Researcher: How does a small helical binder hold a surface that mixes positive and negative charges with greasy side chains and exposed backbone? That is the problem at this site on a DUF1573 domain-containing protein from Bacteroidota.

The target is: MRYTIFTLLLTGTILLQPAIAQESVVETNDYKISYELQDCHDIVNGMHRSYALVTFENKTNEEVTIFFDLEKYRNGVCRSCNNEDNGLHHSIILSSLETITGTCETSEPFLRVFNKHLDLDNHSTLTDLKFTNIELK

The starting minibinder is: VSEDDVITEYRKRYAIRLFRRFLKSDGSGDDREDLYYEITNLLYNLKDSGDEEFVELYEEFKKARR

Predicted structure:
């Protein structure tokens, strides 16, 4: 009995895989791009949503512009990859050592990406968000 | 009037505003893709509402290309 409990405790290290849905963080010595899913509540309209809120960090002592592709996957398919003119390619200007984080109220689309409605059955949801082809200027 | 009925009515009004915003979008806004999926998920839940204005906008939305 004690032996069986001990074995369950070892297998009970569920925390051994803290692979919590950590987004694909892109990080170098010069910058960091990450996102976090957050619940956003619009009480006036009775709407409750999950968004991916994106953070950009300039780790340098110079003003930089980060150019990147925003690849939005919904039900496993990239929906932004075919929108070369304005849906895929983005840039953001960051001052020396500046961090910019999206909020529930942010209007900039690449800082606040729609995932799903919280209290509805969603036909499709955001399944991945990738930052690719990254260039600093 | 139940609390669920009130929430449903607010969502219908919101969905109609989103439809009109999407229809006015010229494709230069970065949120047109997000609007499409926000609307589509709402429509999935509202498709049998019986609201004639909503049905008309829904049919118009289905004709609009993403």
């Amino acid at each position: 009995m004690r032996y069986t409990i001990f074995t369950l405790l070892l297998t009970g290290t569920i925390l051994l895989q803290p692979a919590i849905a950590q987004e694909s963080v892109v990080e170098t010595n010069d910058y960091k791009i990450s996102y976090e899913l957050q619940d956003c509540h619009d009480i006036v309209n009775g709407m409750h949503r999950s968004y991916a809120l994106v953070t950009f960090e300039n780790k340098t002592n110079e003003e930089v512009t980060i150019f990147f592709d925003l690849e939005k996957y919904r039900n496993g398919v990239c929906r932004s990859c075919n929108n070369e003119d304005n849906g895929l390619h983005h840039s953001i200007i960051l001052s020396s050592l500046e961090t910019i984080t999206g909020t529930c109220e942010t209007s900039e689309p690449f800082l606040r990406v729609f995932n799903k409605h919280l209290d509805l059955d969603n036909h499709s949801t955001l399944t991945d968000l990738k930052f690719t082809n990254i260039e600093l200027k | 009037v139940s609390e669920d009925d009130v929430i449903t009515e607010y969502r219908k009004r919101y969905a109609i505003r989103l439809f009109r915003r999407f229809l006015k979008s010229d494709g230069s806004g970065d949120d047109r893709e997000d609007l499409y999926y926000e609307i589509t998920n709402l429509l999935y839940n509202l498709k049998d509402s019986g609201d004639e204005e909503f049905v008309e906008l829904y049919e118009e939305f289905k004709k609009a290309r993403r």

Modeller: Every structure and outcome here is computed, with nothing measured in an assay. At the start, the binder's first helix offers Arg11 to target Asp119 and lays Tyr14 against target Asn45, Met47 and Arg49. Its second helix faces target Arg49, Lys72 and Arg74 with acidic side chains.

Researcher: Does Asn41Pro, in the second helix, help or hurt?

Modeller: It is predicted to help greatly, and becomes the running best. Asparagine hydrogen-bonds to target Asn122 and the backbone of His123 and Ser124. Proline gives those up and rests against target His117, while binder Leu42 gains target Leu120 and binder Asp34 loses target Phe114. Proline often disrupts helices, but here a snugger nonpolar fit may outweigh the losses.

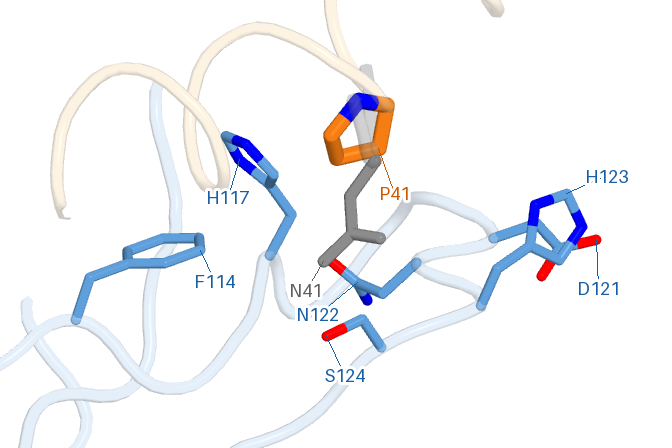
Asn41Pro, with the old side chain gray, the new one orange, and target residues including His117 and Asn122 blue. In every panel, a dashed line is a polar contact in that particular model; some don't hold up in repeat predictions, and the text doesn't count them.

Researcher: If we introduce Ser28Tyr, should we expect the binder to improve?

Modeller: No, expect no meaningful change, so serine stays. From the first helix it grazes target Asp85 and Asn86, and the larger ring only brushes Asn86.

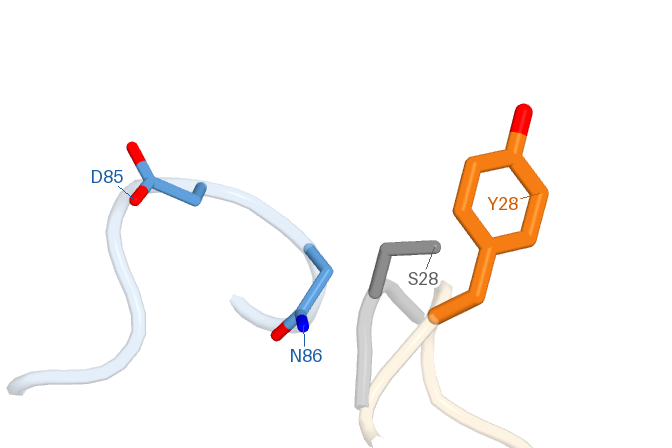
Ser28Tyr beside target Asp85 and Asn86.

Researcher: Would Arg11Lys hurt the binder's grip?

Modeller: No, predicted binding holds steady, though the mutation is not kept. Lysine loses arginine's hydrogen bond to the target's Gly46 backbone, but still touches Met47 and forms the salt bridge to Asp119. The positive charge seems to be what matters.

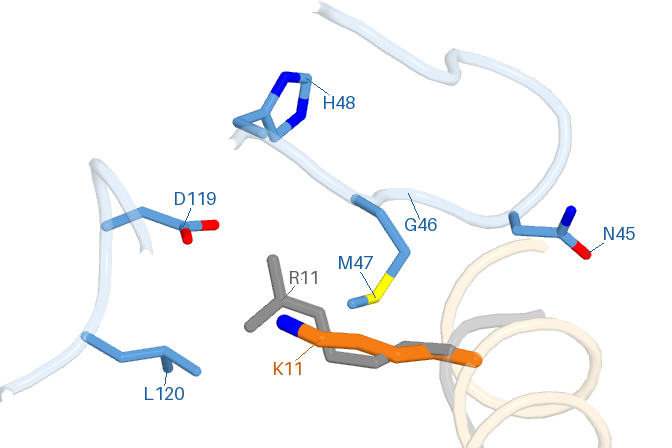
Arg11Lys with target Gly46, Met47 and Asp119.

Researcher: Would Asp30Phe, in the loop, bind better or worse than the running best?

Modeller: About the same in the prediction, so aspartate remains. Its salt bridge to target Lys72 and contact with Gly87 give way to a faint touch on Pro109, suggesting that this bridge is dispensable.

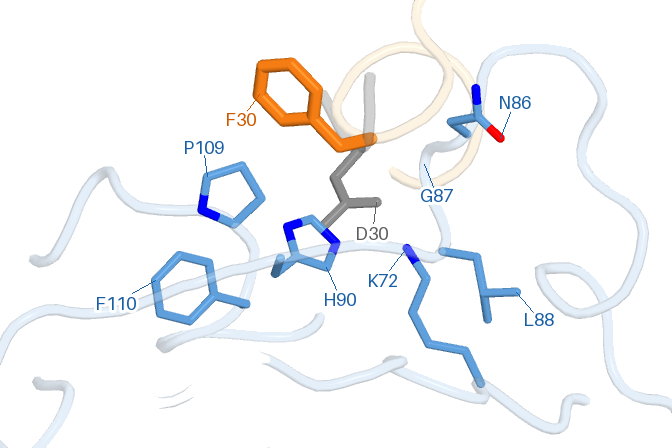
Asp30Phe with target Lys72, Gly87 and Pro109.

Researcher: Does binding survive Asp31Glu+Glu38Ser+Asn45Leu intact?

Modeller: No, it is predicted to weaken sharply, and the set is dropped. In the second helix, Ser38 loses glutamate's salt bridge to target Arg49, and Leu45 only skims target Leu120, where asparagine sits snugly. Loop position 31 grazes target Pro109 either way. The lost bridge is a plausible cause, but this step does not isolate it.

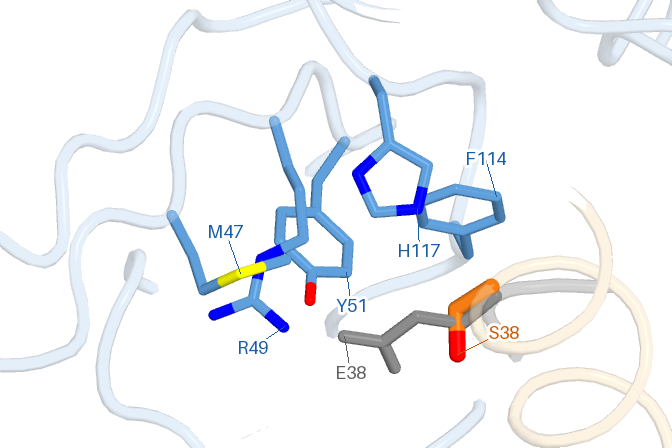
Glu38Ser with target Arg49, Phe114 and His117.

Researcher: What happens to affinity with Glu33Asp?

Modeller: Computed affinity holds steady, and glutamate stays. Shortening this second-helix acid merely trades slight contact with target Arg79 and Ser80 for slight contact with Asn86.

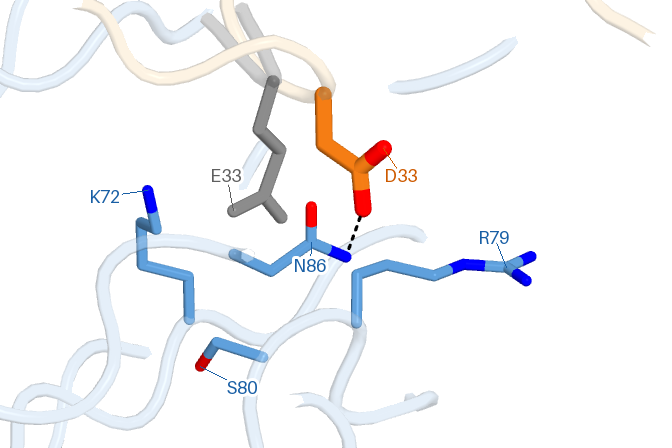
Glu33Asp with target Arg79, Ser80 and Asn86.

Researcher: Does Ile7Val+Ser28Thr+Glu33Asp help or hurt?

Modeller: Neither, by prediction, and none is carried forward. These are conservative swaps at the fringe. Valine, like isoleucine, hardly reaches target Gly46 from the first helix, while threonine skims target Asn86 and aspartate skims target Arg79 and Asn83.

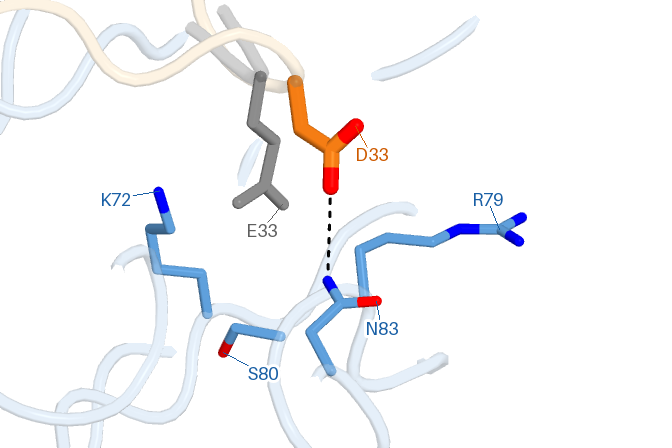
Glu33Asp with target Arg79, Ser80 and Asn83.

Researcher: Should we expect an improvement from Tyr10Asn+Gly27Tyr+Ser28Asn, all in the first helix?

Modeller: Yes, improvement is expected, and all three join Pro41 in the running best. Tyr10 only brushes target Val44 and Asn45, whereas the Asn10 amide hydrogen-bonds to the Val44 backbone. Binder positions 27 and 28 lose their faint contacts, Arg11 leaves target Met47, and Arg17 loses its hydrogen bond to target Asn45. The new backbone bond may explain the gain, but the mutations arrive together, so none can claim it.

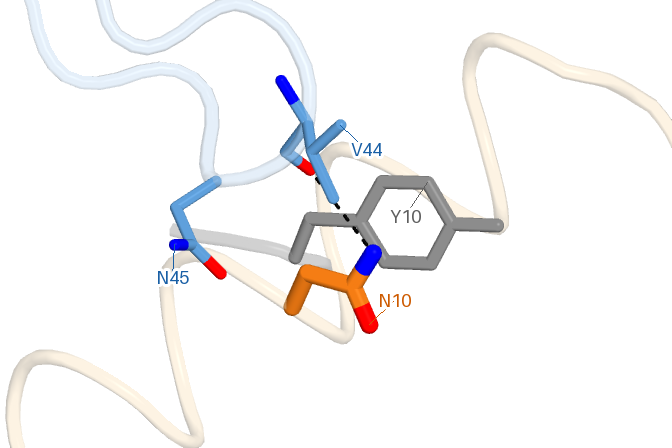
Tyr10Asn beside target Val44 and Asn45.

Researcher: Would Asn10Lys+Arg11Lys+Asp31Ala hurt the grip?

Modeller: Yes, modelled binding weakens, so the running best stands. Lys10 lies against target Asn45 and forfeits the bond to Val44. Lys11 keeps its links to target Gly46 and Asp119, and Ala31 just reaches target Pro109. Suspicion falls on position 10, and gains elsewhere, including binder Arg17 bonding to target Asn45 again, apparently do not compensate.

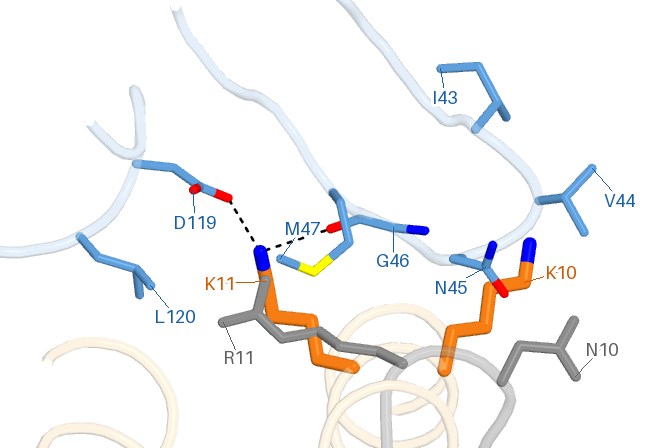
Arg11Lys+Asn10Lys with target Val44, Asn45 and Asp119.

Researcher: Would Glu3Phe bind better or worse than the running best?

Modeller: Neither is predicted, and it is left out. This early first-helix position has no lasting target contact with either side chain, although binder Ile7 now meets target Val44.

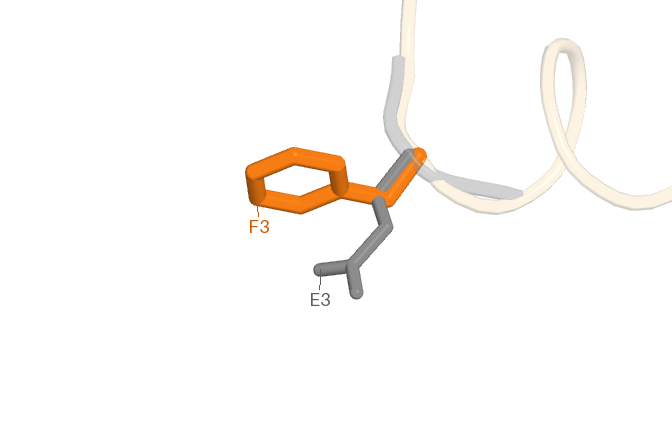
Glu3Phe, with no target residue near enough to draw.

Researcher: Does binding survive Asn10Lys+Asp30His+Tyr58Lys intact?

Modeller: No, it is expected to weaken, and the set is discarded. Lys10 again exchanges the bond to target Val44 for contact with Asn45. His30 settles against target Gly87, while position 58, in the third helix, stays off the interface. The recurring loss points toward position 10, though the other mutations may contribute.

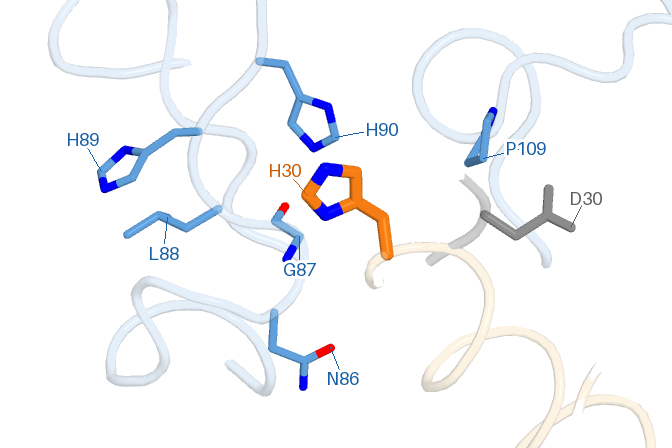
Asp30His near target Asn86 and Gly87, with the old binder overlaid on the new pose.

Researcher: What happens to affinity with Asp30Ser?

Modeller: Predicted affinity is about level, so Asp30 stays. Aspartate by now only grazes target Asn86, and serine has equally tenuous contact with target Lys72, Gly87 and His90.

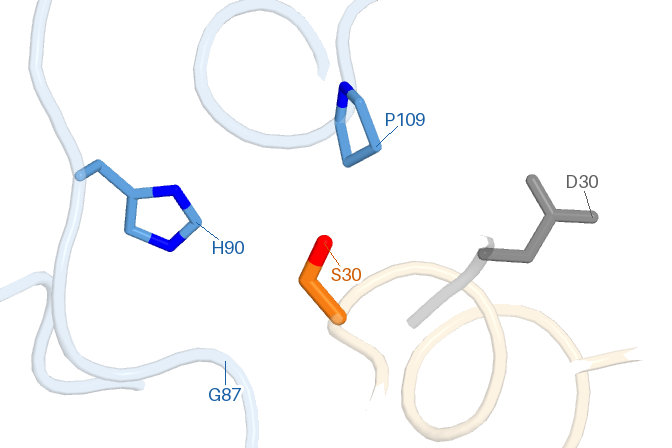
Asp30Ser near target Gly87 and His90, with the old binder overlaid on the new pose.

Researcher: Does Arg11Ile help or hurt?

Modeller: It hurts badly in the prediction, and arginine is retained. Isoleucine leans on target Met47 but loses both the Asp119 salt bridge and the Gly46 backbone bond. New hydrogen bonds from binder Asn28 to target Asn83 and Asp85 do not rescue it. Since lysine alone is tolerated in an earlier step, even without the Gly46 bond, the missing charge is the likeliest cause.

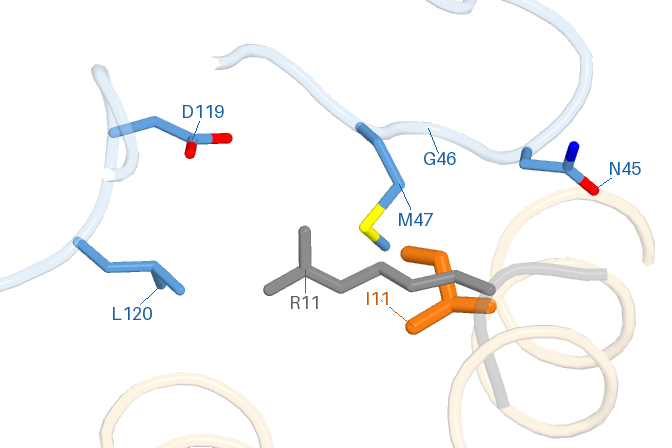
Arg11Ile with target Gly46, Met47 and Asp119.

Researcher: If we introduce Asn10Lys+Arg11Lys+Asn28Tyr, should the binder improve?

Modeller: No, expect a decline, so none is adopted. Lys11 preserves arginine's contacts, and Tyr28 gains contact with target Asp85 and a backbone hydrogen bond with Asn86. But Lys10 again loses target Val44, and binder Asp30 approaches the like charge of target Glu108. Every variant with Lys10 fares worse, although that mutation never appears alone.

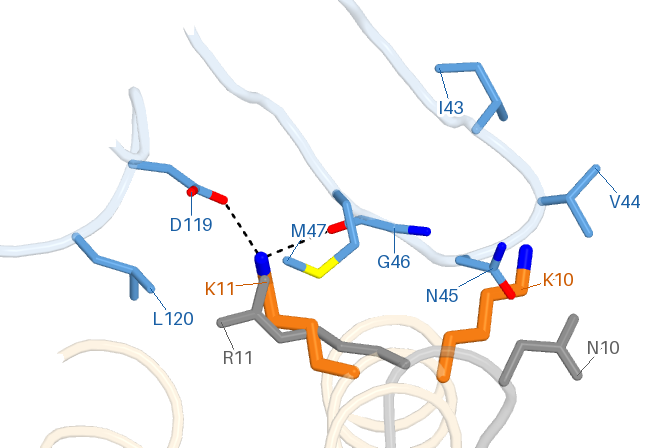
Arg11Lys+Asn10Lys with target Val44, Gly46 and Asp119.

Researcher: Would Arg20Asp loosen the grip?

Modeller: No, binding is expected to hold, and the running best is unchanged. Neither residue engages the target from this first-helix position, which probably explains why reversing the charge is tolerated.

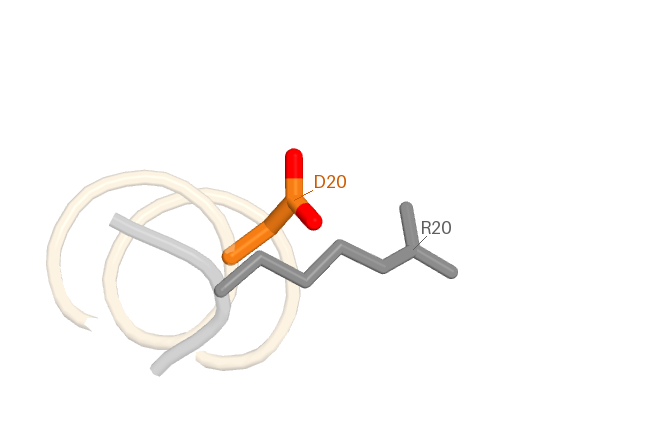
Arg20Asp, with no target residue close enough to show.

Researcher: Would Tyr14Trp bind better or worse than the running best?

Modeller: Worse, as modelled, so tyrosine stays. Its ring lies across target Asn45, Met47 and Arg49, and it hydrogen-bonds to Arg49. Tryptophan keeps only Met47, suggesting that a bulkier ring without the hydroxyl fits this partly polar patch poorly.

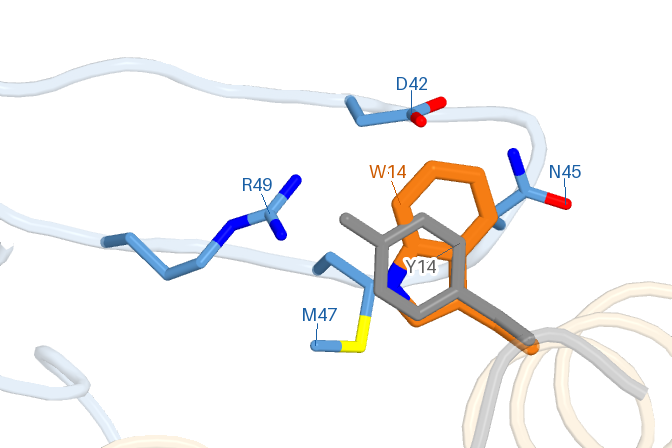
Tyr14Trp with target Asn45, Met47 and Arg49.

Researcher: Does binding survive Asp31Ala intact?

Modeller: Yes, it is predicted intact, with no gain to carry forward. The loop aspartate has no stable target partner, and alanine scarcely reaches target Pro109. That makes it an unlikely cause of the decline with Asn10Lys+Arg11Lys+Asp31Ala.

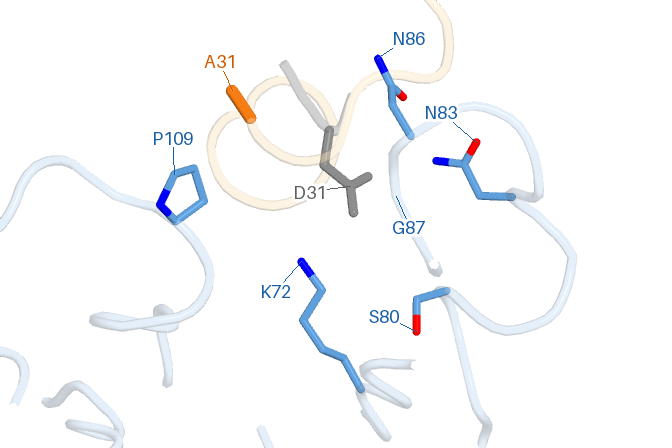
Asp31Ala with target Asn86, Gly87 and Pro109.

Researcher: What happens to affinity with Pro41Ala?

Modeller: Computed affinity falls, and proline is kept. In the running best, its ring nestles against target His117, Leu120 and Asn122. Alanine only skims them, and binder Leu42 loses target Leu120. Alanine is the better helix former, so the result suggests that proline's shape, or the backbone geometry it imposes, suits this spot.

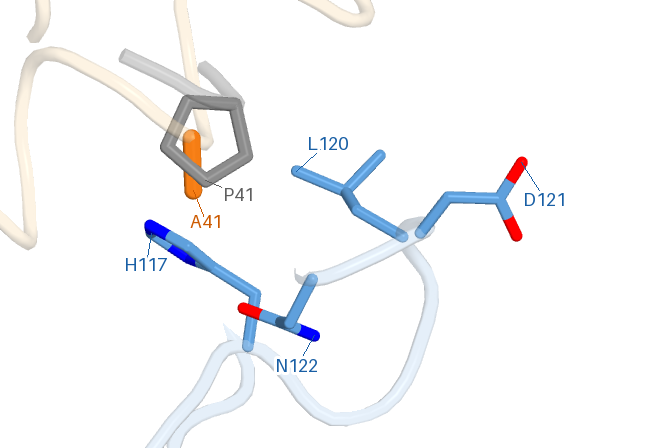
Pro41Ala with target His117, Leu120 and Asn122.

Researcher: Does Tyr14Phe+Arg17Tyr+Glu38Ala help or hurt?

Modeller: It is predicted to hurt, and is set aside. Phe14 keeps the ring contacts but loses the hydrogen bond to target Arg49, while Ala38 loses the salt bridge to the same residue. Tyr17 gives up only a faint touch on target Asn45. Stripping Arg49 of these polar partners may be the cost, though their shares cannot be separated.

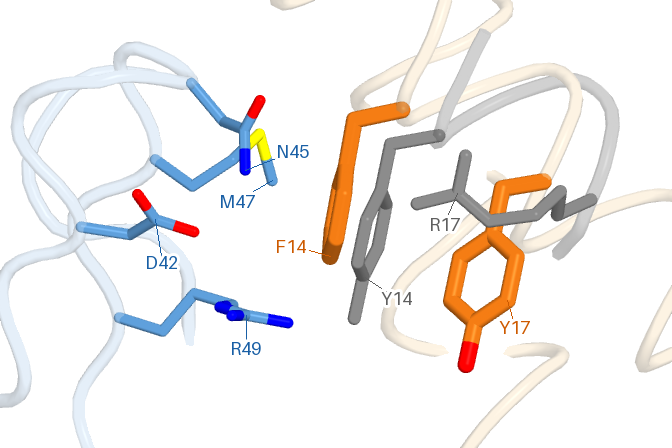
Tyr14Phe+Arg17Tyr with target Asn45, Met47 and Arg49.

Researcher: Which design is best overall?

Modeller: The one carrying Tyr10Asn+Gly27Tyr+Ser28Asn+Asn41Pro, predicted to be far better than the start, with a confidently modelled interface.

Its sequence is: VSEDDVITENRKRYAIRLFRRFLKSDYNGDDREDLYYEITPLLYNLKDSGDEEFVELYEEFKKARR

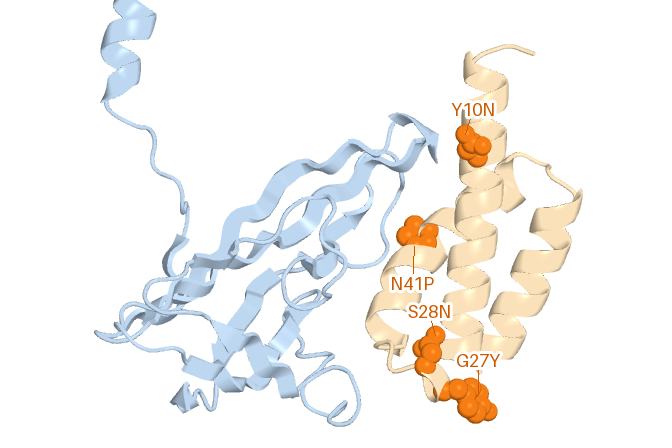
The whole final complex, with the target pale blue, the binder pale orange and side chains that differ from the start as orange spheres.

Researcher: What does this target want from a binder?

Modeller: On the first helix, the predictions favor a positive charge at position 11 for target Asp119, and tyrosine at 14 to cover target Met47 and bond to Arg49. Asparagine at 10, reaching the target's Val44 backbone, also appears favored, though that evidence comes from combined mutations.

On the second helix, they favor proline at 41 against target His117, Leu120 and Asn122, and probably glutamate at 38 for target Arg49. Binder Asp34 pairs with target Lys72, binder Tyr37 lies along target Arg74 and Arg79, and binder Leu42 and Asn45 meet target Leu120, but no step tests these individually.

Single swaps at binder positions 3, 20, 28, 30, 31 and 33 make little predicted difference. The predictions argue against trading the charge at 11 for a greasy side chain, enlarging the ring at 14 or shrinking 41 to alanine, and, less certainly, against putting lysine at 10 or depriving target Arg49 of its polar partners.